# Fitting a nanobody to the β-strands of a tail terminator

An exposed β-sheet is a difficult surface to bind. Short side chains offer little to grip, and any polar group covered by a binder gives up water and needs a new partner. The site on this target, a tail terminator from Paracoccaceae (possibly a single domain of it), mixed small, nonpolar and charged residues across its strands, with a loop and a helix nearby.

Target sequence: MTHYRTAYRNAVKDAIAGDAAFGDFTFLPAWSQKIDPSQLPVFGVATPSEGSSRQGGDTVHRVTTVRVAMKVVEAGDIEAELDDLSFDIEALVLPVLEPLSHIVELNSTATSTEAGGERKTGTLVMDFSVTRFTDAGNAT

Starting nanobody sequence: QVQLQESGGGLVQPGGSLRLSCAASGDVSRILMVGWYRQSPGKQRELVATITNGGDTYHVYSVKGRFTISRENAKNAWYLQMNSLKPEDTGVYYCHAIDTDLVESWGQGTQVTVSS

Co-folded model of the target and the binder:
Amino acid sequence: MTHYRTAYRNAVKDAIAGDAAFGDFTFLPAWSQKIDPSQLPVFGVATPSEGSSRQGGDTVHRVTTVRVAMKVVEAGDIEAELDDLSFDIEALVLPVLEPLSHIVELNSTATSTEAGGERKTGTLVMDFSVTRFTDAGNAT
Amino acid sequence: QVQLQESGGGLVQPGGSLRLSCAASGDVSRILMVGWYRQSPGKQRELVATITNGGDTYHVYSVKGRFTISRENAKNAWYLQMNSLKPEDTGVYYCHAIDTDLVESWGQGTQVTVSS
């Protein structure tokens, strides 16, 4: 039996990994250390936090943050590439999370670029808010 | 590496206000996003608000209109203005940052107590 937070992460990972635009990306299941530039481009999916509150009666509102993170290298216009990636990620992620939840929203998009020798490195982090209503004591 | 230190917590009456501060040191130019999280006794740490390096903010529904995340012009400090405080807001508030290497940093936390 798959926990709903695991289902969120798998759905997002599969949507990104299955799209042609991300064919060269390597999925990193744990993002806790410095990434070797030779591994780029990479992406990761995490659920770093969740808030829970009871909404009248036996219903629990569970608001999970789903984070998509990417690091890329680009010789051309890195700013335009990050913009394009963020558009593609939003379009891929919202439809796969909607059937797993009651409410899905894109909360934030953060980008940064830095020189890395002859090519630029870009970082993208997108946080989505995913709301699920469950019965008290029943996380399914 | 980024180090974060929170301050500004304390005891306050319902309806009152507090302003939390998060001071960052180390490699602060690489910070992508800062967030405030809180943890009530017996519960998981939950998101309260975030602000990106571009200035875009997000506040969870339970605090929207009452709390405001902001940053110092020098980008070395972030704030959470907390108005119309309720007993439900009681908890330890943590500052969180993620950098361009996707490394996460957490502060030690500051206690906020709203006594009825």

All structures and outcomes were computed by prediction, and none was measured. Numbering runs sequentially along each chain rather than following an antibody scheme. Mutations always refer to the binder, and each candidate was built from and compared with the current lead, initially the starting nanobody.

## D101→A

In CDR3, D101 formed a salt bridge with target K71 and a backbone hydrogen bond to target W31. The predicted binding outlook for D101→A was strongly negative. The candidate could not be placed reliably on the target. Alanine has no carboxylate, so the polar interactions of aspartate probably helped to position this loop.

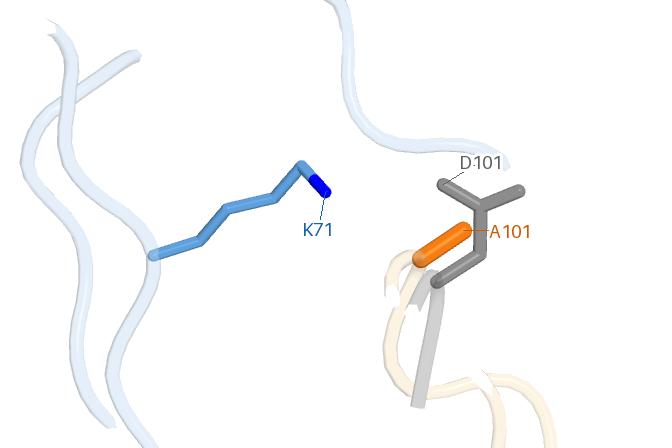
D101→A beside target K71, with the old side chain gray, the new one orange and target residues blue. Each close-up shows one of several predicted models, with close polar atoms joined by dashes; the discussion ignores those that don't recur across predictions.

## L32→A/T52→S/Y58→G

These mutations shortened L32 in CDR1, which lay against target A110, T111, S112 and V125, and the CDR2 residues T52 and Y58, which touched target A110 and N107, respectively. Together they sent predicted binding far below that of the current lead. No dependable binding geometry emerged. Loss of packing surface was the likely cause, although no single position could be blamed.

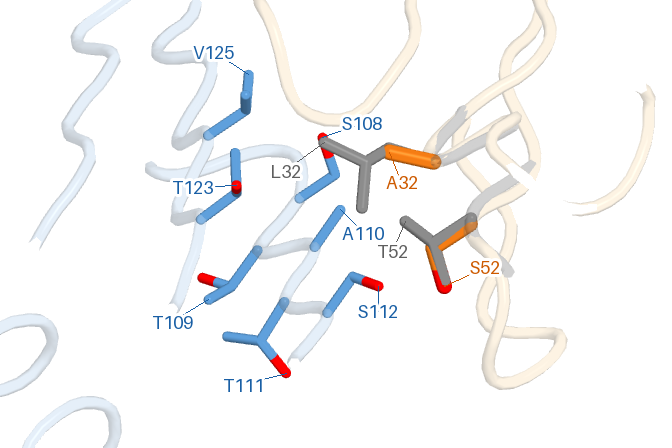
L32→A and T52→S near target A110, T111, S112 and V125, with the candidate laid onto the earlier design's pose.

## T52→V/G54→R/L102→I

T52 rested on target A110, G54 in CDR2 had no steady partner, and L102 in CDR3 touched target W31, A69 and T123. With these mutations installed, the nanobody was predicted to be a better binder, and it became the current lead.

R54 formed a salt bridge with E79 on the target helix and hydrogen bonds to target T111, including its backbone. V52 stayed on A110, while I102 kept W31 and A69 but lost T123. Binder Y58 also gained a hydrogen bond to target E105. The new charge pair and the more hydrophobic residue at 52 were both plausible contributors.

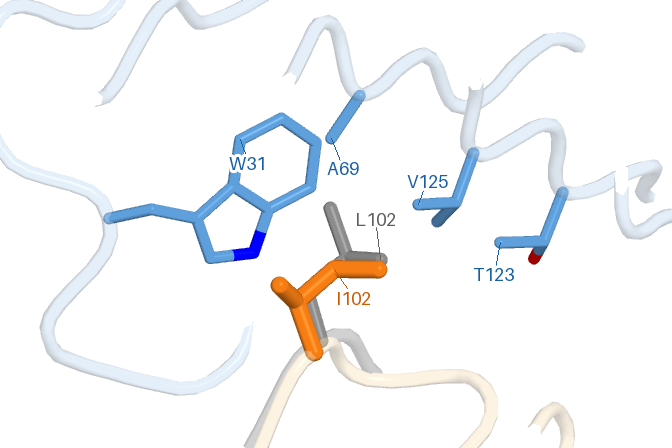
L102→I among target W31, A69, T123 and V125.

## I98→L

I98 in CDR3 packed against target R67. When the I98→L candidate was assessed, its predicted binding was judged far better, and the mutation was carried forward.

L98 retained R67 and also reached target V125. Farther along the loop, binder D101 now packed on target Q33 and made a backbone-to-backbone hydrogen bond with it. Leucine branches one carbon farther from the backbone than isoleucine, and this shape probably fitted the strands better while letting CDR3 settle against the target loop.

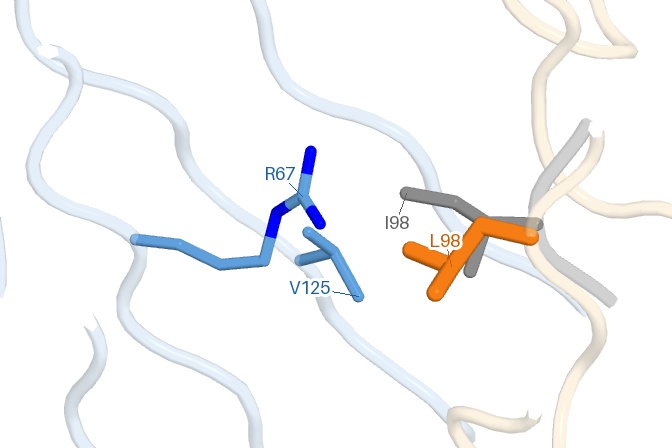
I98→L beside target R67 and V125.

## L32→A

This candidate changed only L32, which still covered target A110, T111, S112 and V125. Its binding outlook was computed to be sharply negative, and the model found no convincing arrangement of the complex. A methyl group presumably could not fill the space that leucine had occupied. This mutation alone was enough to cause a collapse like that of the earlier triple mutant.

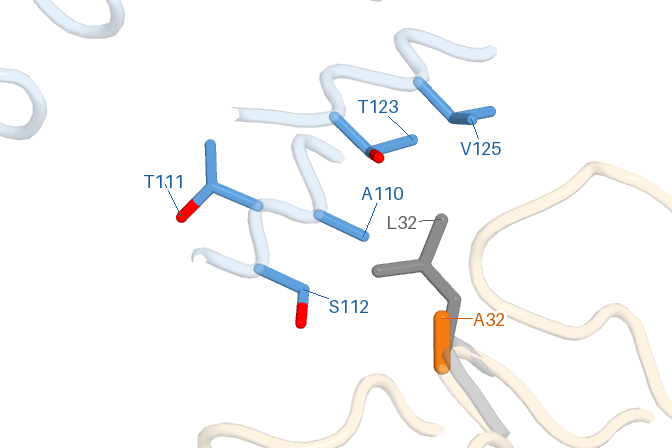
L32→A near target A110, T111, S112 and V125, with the candidate laid onto the earlier design's pose.

## D101→L

In the current lead, D101 lay against target Q33 and K34 and shared a backbone hydrogen bond with Q33. D101→L lowered predicted binding steeply.

L101 made a backbone hydrogen bond to target W31 instead, and binder V103 took up the packing on Q33. In CDR2, R54 lost its bond to the backbone of target T111. Leucine is close to aspartate in shape, so the result suggested that this lysine-flanked part of the target preferred the negative charge.

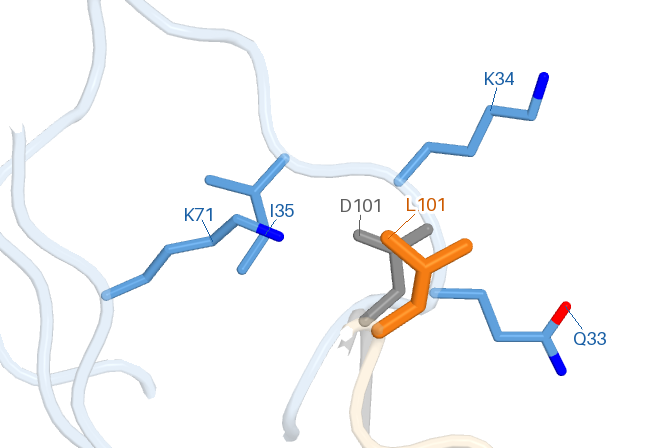
D101→L near target Q33, K34, I35 and K71.

## M33→K/R54→K/D101→T

M33 in CDR1 touched target V125, R54 engaged target E79 and T111, and D101 lay along target Q33 and K34. With all three replaced, the nanobody was expected to be a far inferior binder.

K33 gained a salt bridge with target D127 and a hydrogen bond to target S108, but it brought positive charge close to target R67. K54 kept the E79 bridge and a hydrogen bond to T111. T101 still touched Q33, without the backbone bond. Either repulsion at 33 or the loss of aspartate could have outweighed the new polar contacts.

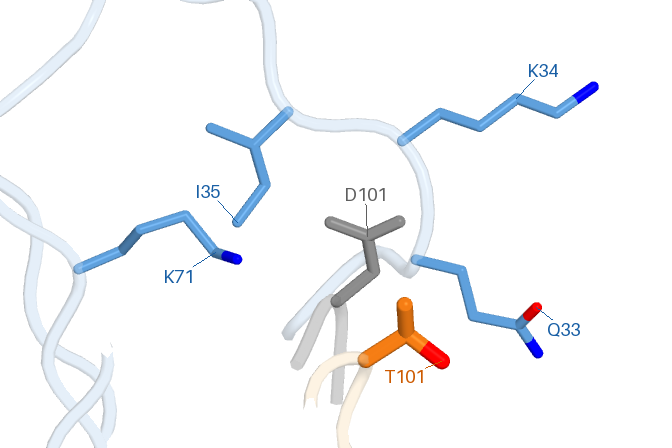
D101→T near target Q33, K34, I35 and K71.

## L32→W

Tryptophan put a large aromatic ring where L32 met target A110, T111, S112 and V125. Against the current lead, the candidate's modelled binding was judged far worse, and its position on the target was uncertain. Since alanine had also fared badly, the patch appeared to select for size and shape as well as hydrophobicity.

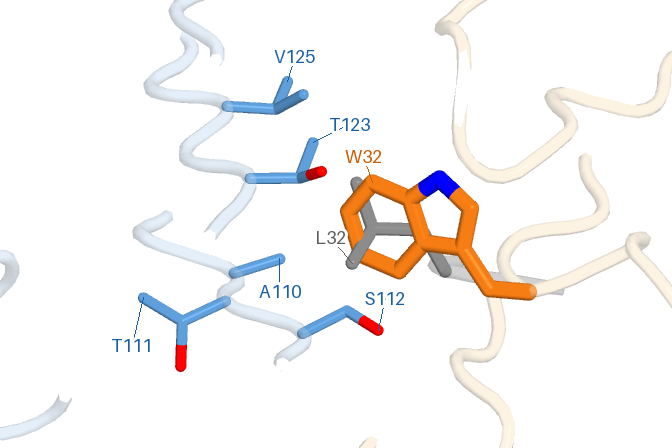
L32→W beside target A110, T111, S112 and V125.

## R54→K/D56→G

R54 paired with target E79 and both packed and hydrogen-bonded against target T111, whereas D56 in CDR2 had no persistent contact. The predicted outlook for R54→K/D56→G was positive, and this candidate became the current lead.

K54 preserved the salt bridge and one hydrogen bond to T111, while G56 remained unengaged. These contacts did not explain the gain. Glycine may have eased the CDR2 turn, or removing an acid may have helped, but the two mutations were not separated.

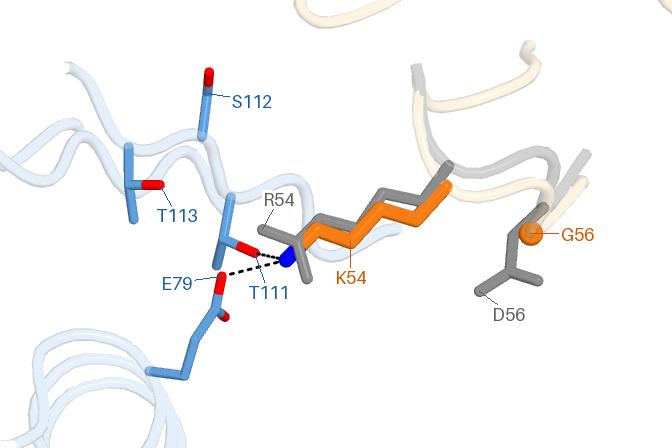
R54→K and D56→G near target E79, T111, S112 and T113.

## L32→Q/Y58→S

Polar side chains replaced L32, on the target patch around A110 and V125, and Y58, on target N107. Predicted binding fell far below that of the current lead, with no trustworthy model of the complex. An amide on a partly nonpolar patch would be costly to desolvate, consistent with the sensitivity of position 32, but loss of the tyrosine ring may also have contributed.

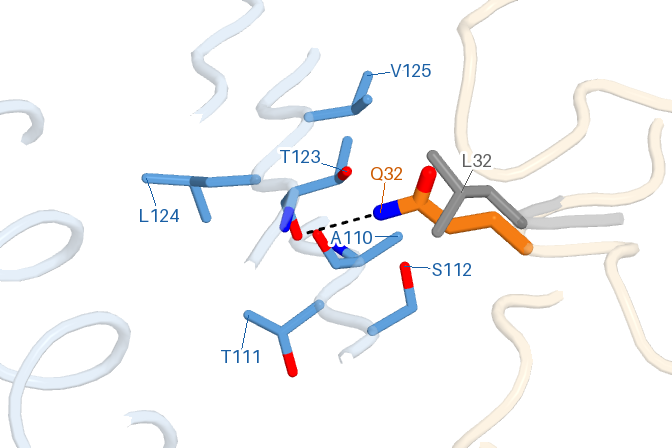
L32→Q beside target A110, T111, S112 and V125.

## V52→T/K54→E

V52 sat on target A110, and K54 interacted with target E79 and T111. With V52→T/K54→E installed, the nanobody was predicted to be an inferior binder.

T52 still touched A110 and E54 still hydrogen-bonded to T111, but the salt bridge was gone. CDR3 also shifted: D101 traded target Q33 for a backbone bond to target W31, and I102 lost its backbone bond to target S32. Charge reversal near E79 and added polarity at 52 were both reasonable explanations.

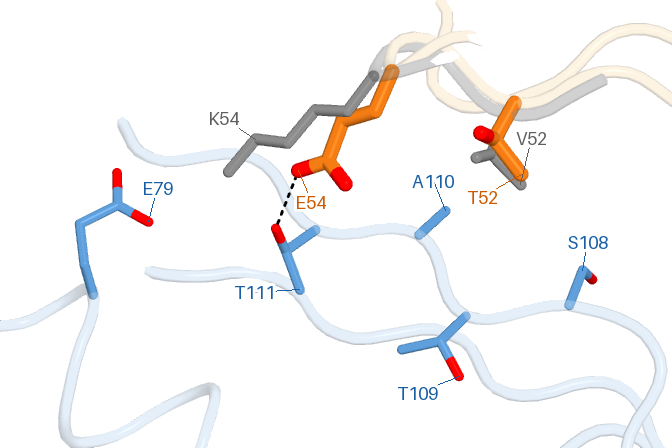
V52→T and K54→E near target E79, A110 and T111.

## V52→T/L98→I

This candidate restored the starting residues in place of V52, on target A110, and L98, on target R67 and V125. In the computed comparison, its binding was judged far worse.

T52 kept A110, but I98 no longer reached V125. D101 returned to its original target partners, W31 and K71, and the CDR3 backbone bonds to target Q33 and S32 disappeared. This largely reversed the changes seen with I98→L, supporting a role for leucine in seating the loop, although T52 may have added to the loss.

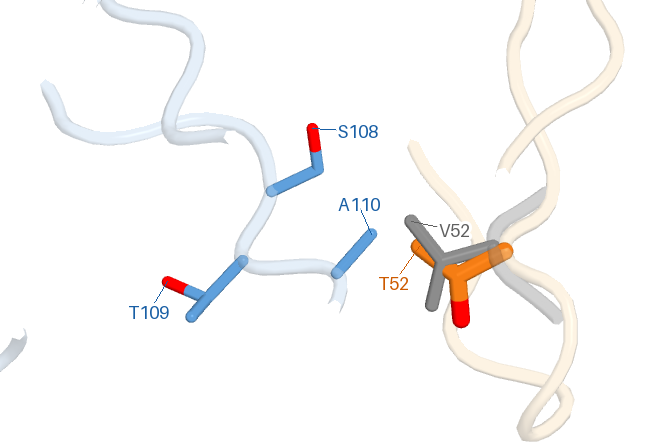
V52→T beside target S108, T109 and A110.

## T57→P/Y58→F

In CDR2, T57 had no regular contact with the target, while Y58 leaned on target N107. The predicted outlook for the pair of mutations was strongly negative.

F58 kept the N107 contact and P57 made none. However, binder N53 lost its hydrogen bond to the backbone of target T111, and D101 parted from target Q33. Proline restricts the backbone and lacks an amide hydrogen, so it may have distorted CDR2. A role for the missing tyrosine hydroxyl could not be excluded.

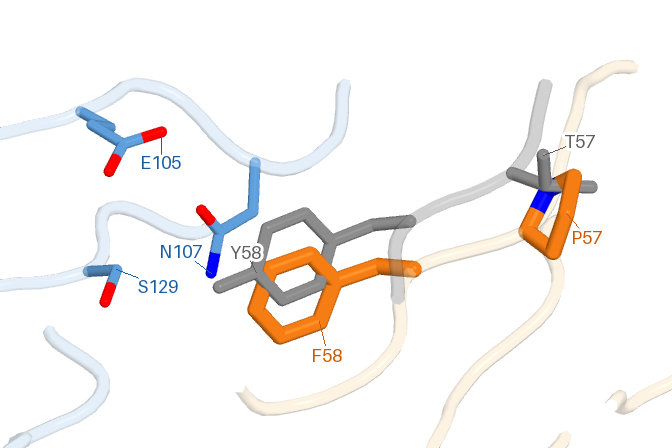
T57→P and Y58→F near target E105, N107 and S129.

## R30→S/E104→D

R30 in CDR1 formed a salt bridge with target E114, and E104 in CDR3 formed one with target R67. Mutating both moved predicted binding down relative to the current lead.

S30 had no lasting partner, and D104, one methylene shorter than glutamate, only grazed R67. D101 gained a salt bridge with target K34, but the CDR3 backbone bonds to target Q33 and S32 were lost. The original charge pairs probably depended on long side chains, though their separate contributions remained unknown.

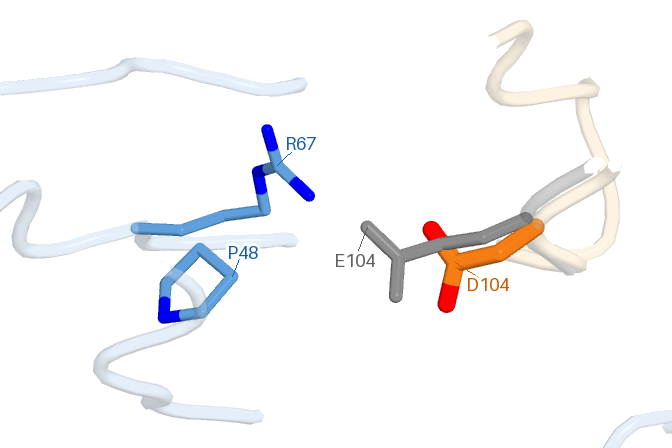
E104→D beside target P48 and R67.

## R30→Q/L32→E/D101→T

These mutations affected R30, paired with target E114; L32, on target A110, T111, S112 and V125; and D101, against target Q33 and K34. The resulting nanobody was expected to be a far poorer binder, and it could not be positioned with confidence. It gave up a salt bridge and altered two positions already found to be sensitive. Burying a carboxylate at 32 was probably unfavorable, but any of the changes could have contributed.

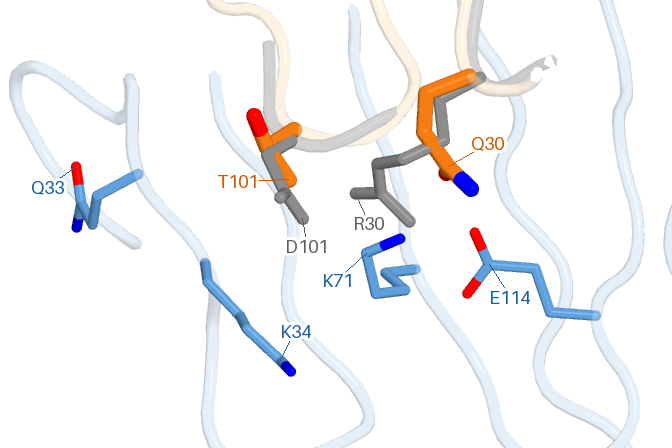
R30→Q and D101→T near target Q33, K34, K71 and E114, with the candidate laid onto the earlier design's pose.

## V52→S

Serine replaced V52, the residue packed on target A110. The candidate's predicted binding was judged far worse than that of the current lead.

S52 still touched A110, but K54 exchanged its hydrogen bond to target T111 for simple packing, and D101 left target Q33 to pair with target K71. Valine's methyl groups probably seated CDR2 more snugly than a small hydroxyl side chain could. This agreed with the losses in both V52→T candidates.

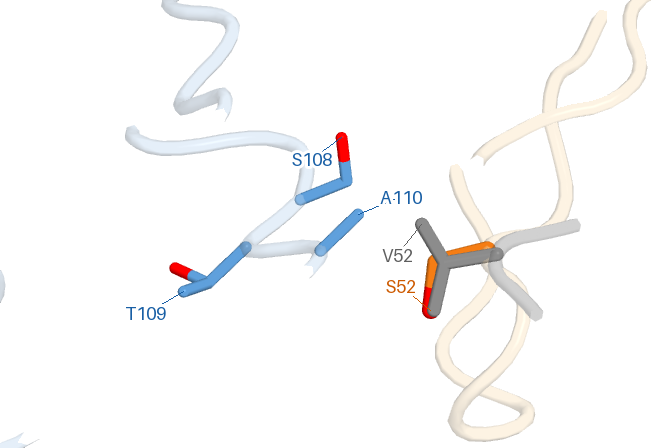
V52→S beside target S108, T109 and A110.

## What the predictions favored

The best design was the lead established by R54→K/D56→G. It differed from the start by T52→V/G54→K/D56→G/I98→L/L102→I, had a confidently modelled interface, and was predicted to bind far better.

Final sequence: QVQLQESGGGLVQPGGSLRLSCAASGDVSRILMVGWYRQSPGKQRELVATIVNKGGTYHVYSVKGRFTISRENAKNAWYLQMNSLKPEDTGVYYCHALDTDIVESWGQGTQVTVSS

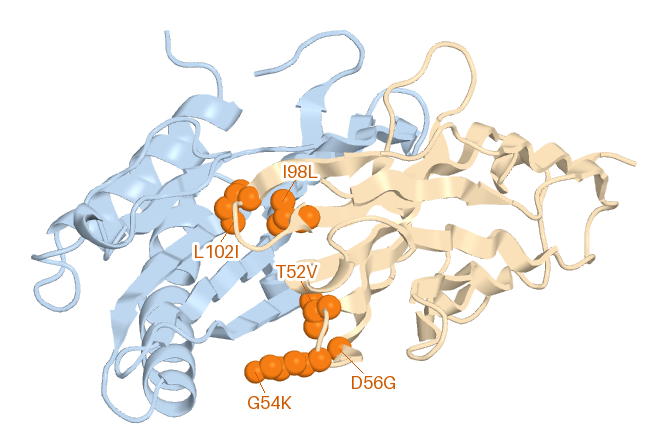
The final complex, with the target pale blue, the binder pale orange and the side chains that differ from the start as orange spheres.

On the target's strands, the predictions favored closely fitted aliphatic side chains: binder L32 over A110, T111, S112 and V125, binder V52 on A110, and binder L98 across R67 and V125. At the target loop, they favored aspartate at binder position 101, with the CDR3 backbone hydrogen-bonded to S32 and Q33. Single mutations supported each of these four positions.

The evidence elsewhere came from combined mutations. It favored a positive residue at binder position 54 facing target E79, and keeping binder R30 and E104 opposite target E114 and R67. Binder I102 on target W31 and A69, and binder Y58 on target N107, added packing.

The changes to avoid were shrinking or enlarging L32, serine at 52, isoleucine at 98 and uncharged replacements for D101. Less certainly, the predictions also disfavored polar residues at 32, lysine at 33, an acid at 54 and proline at 57.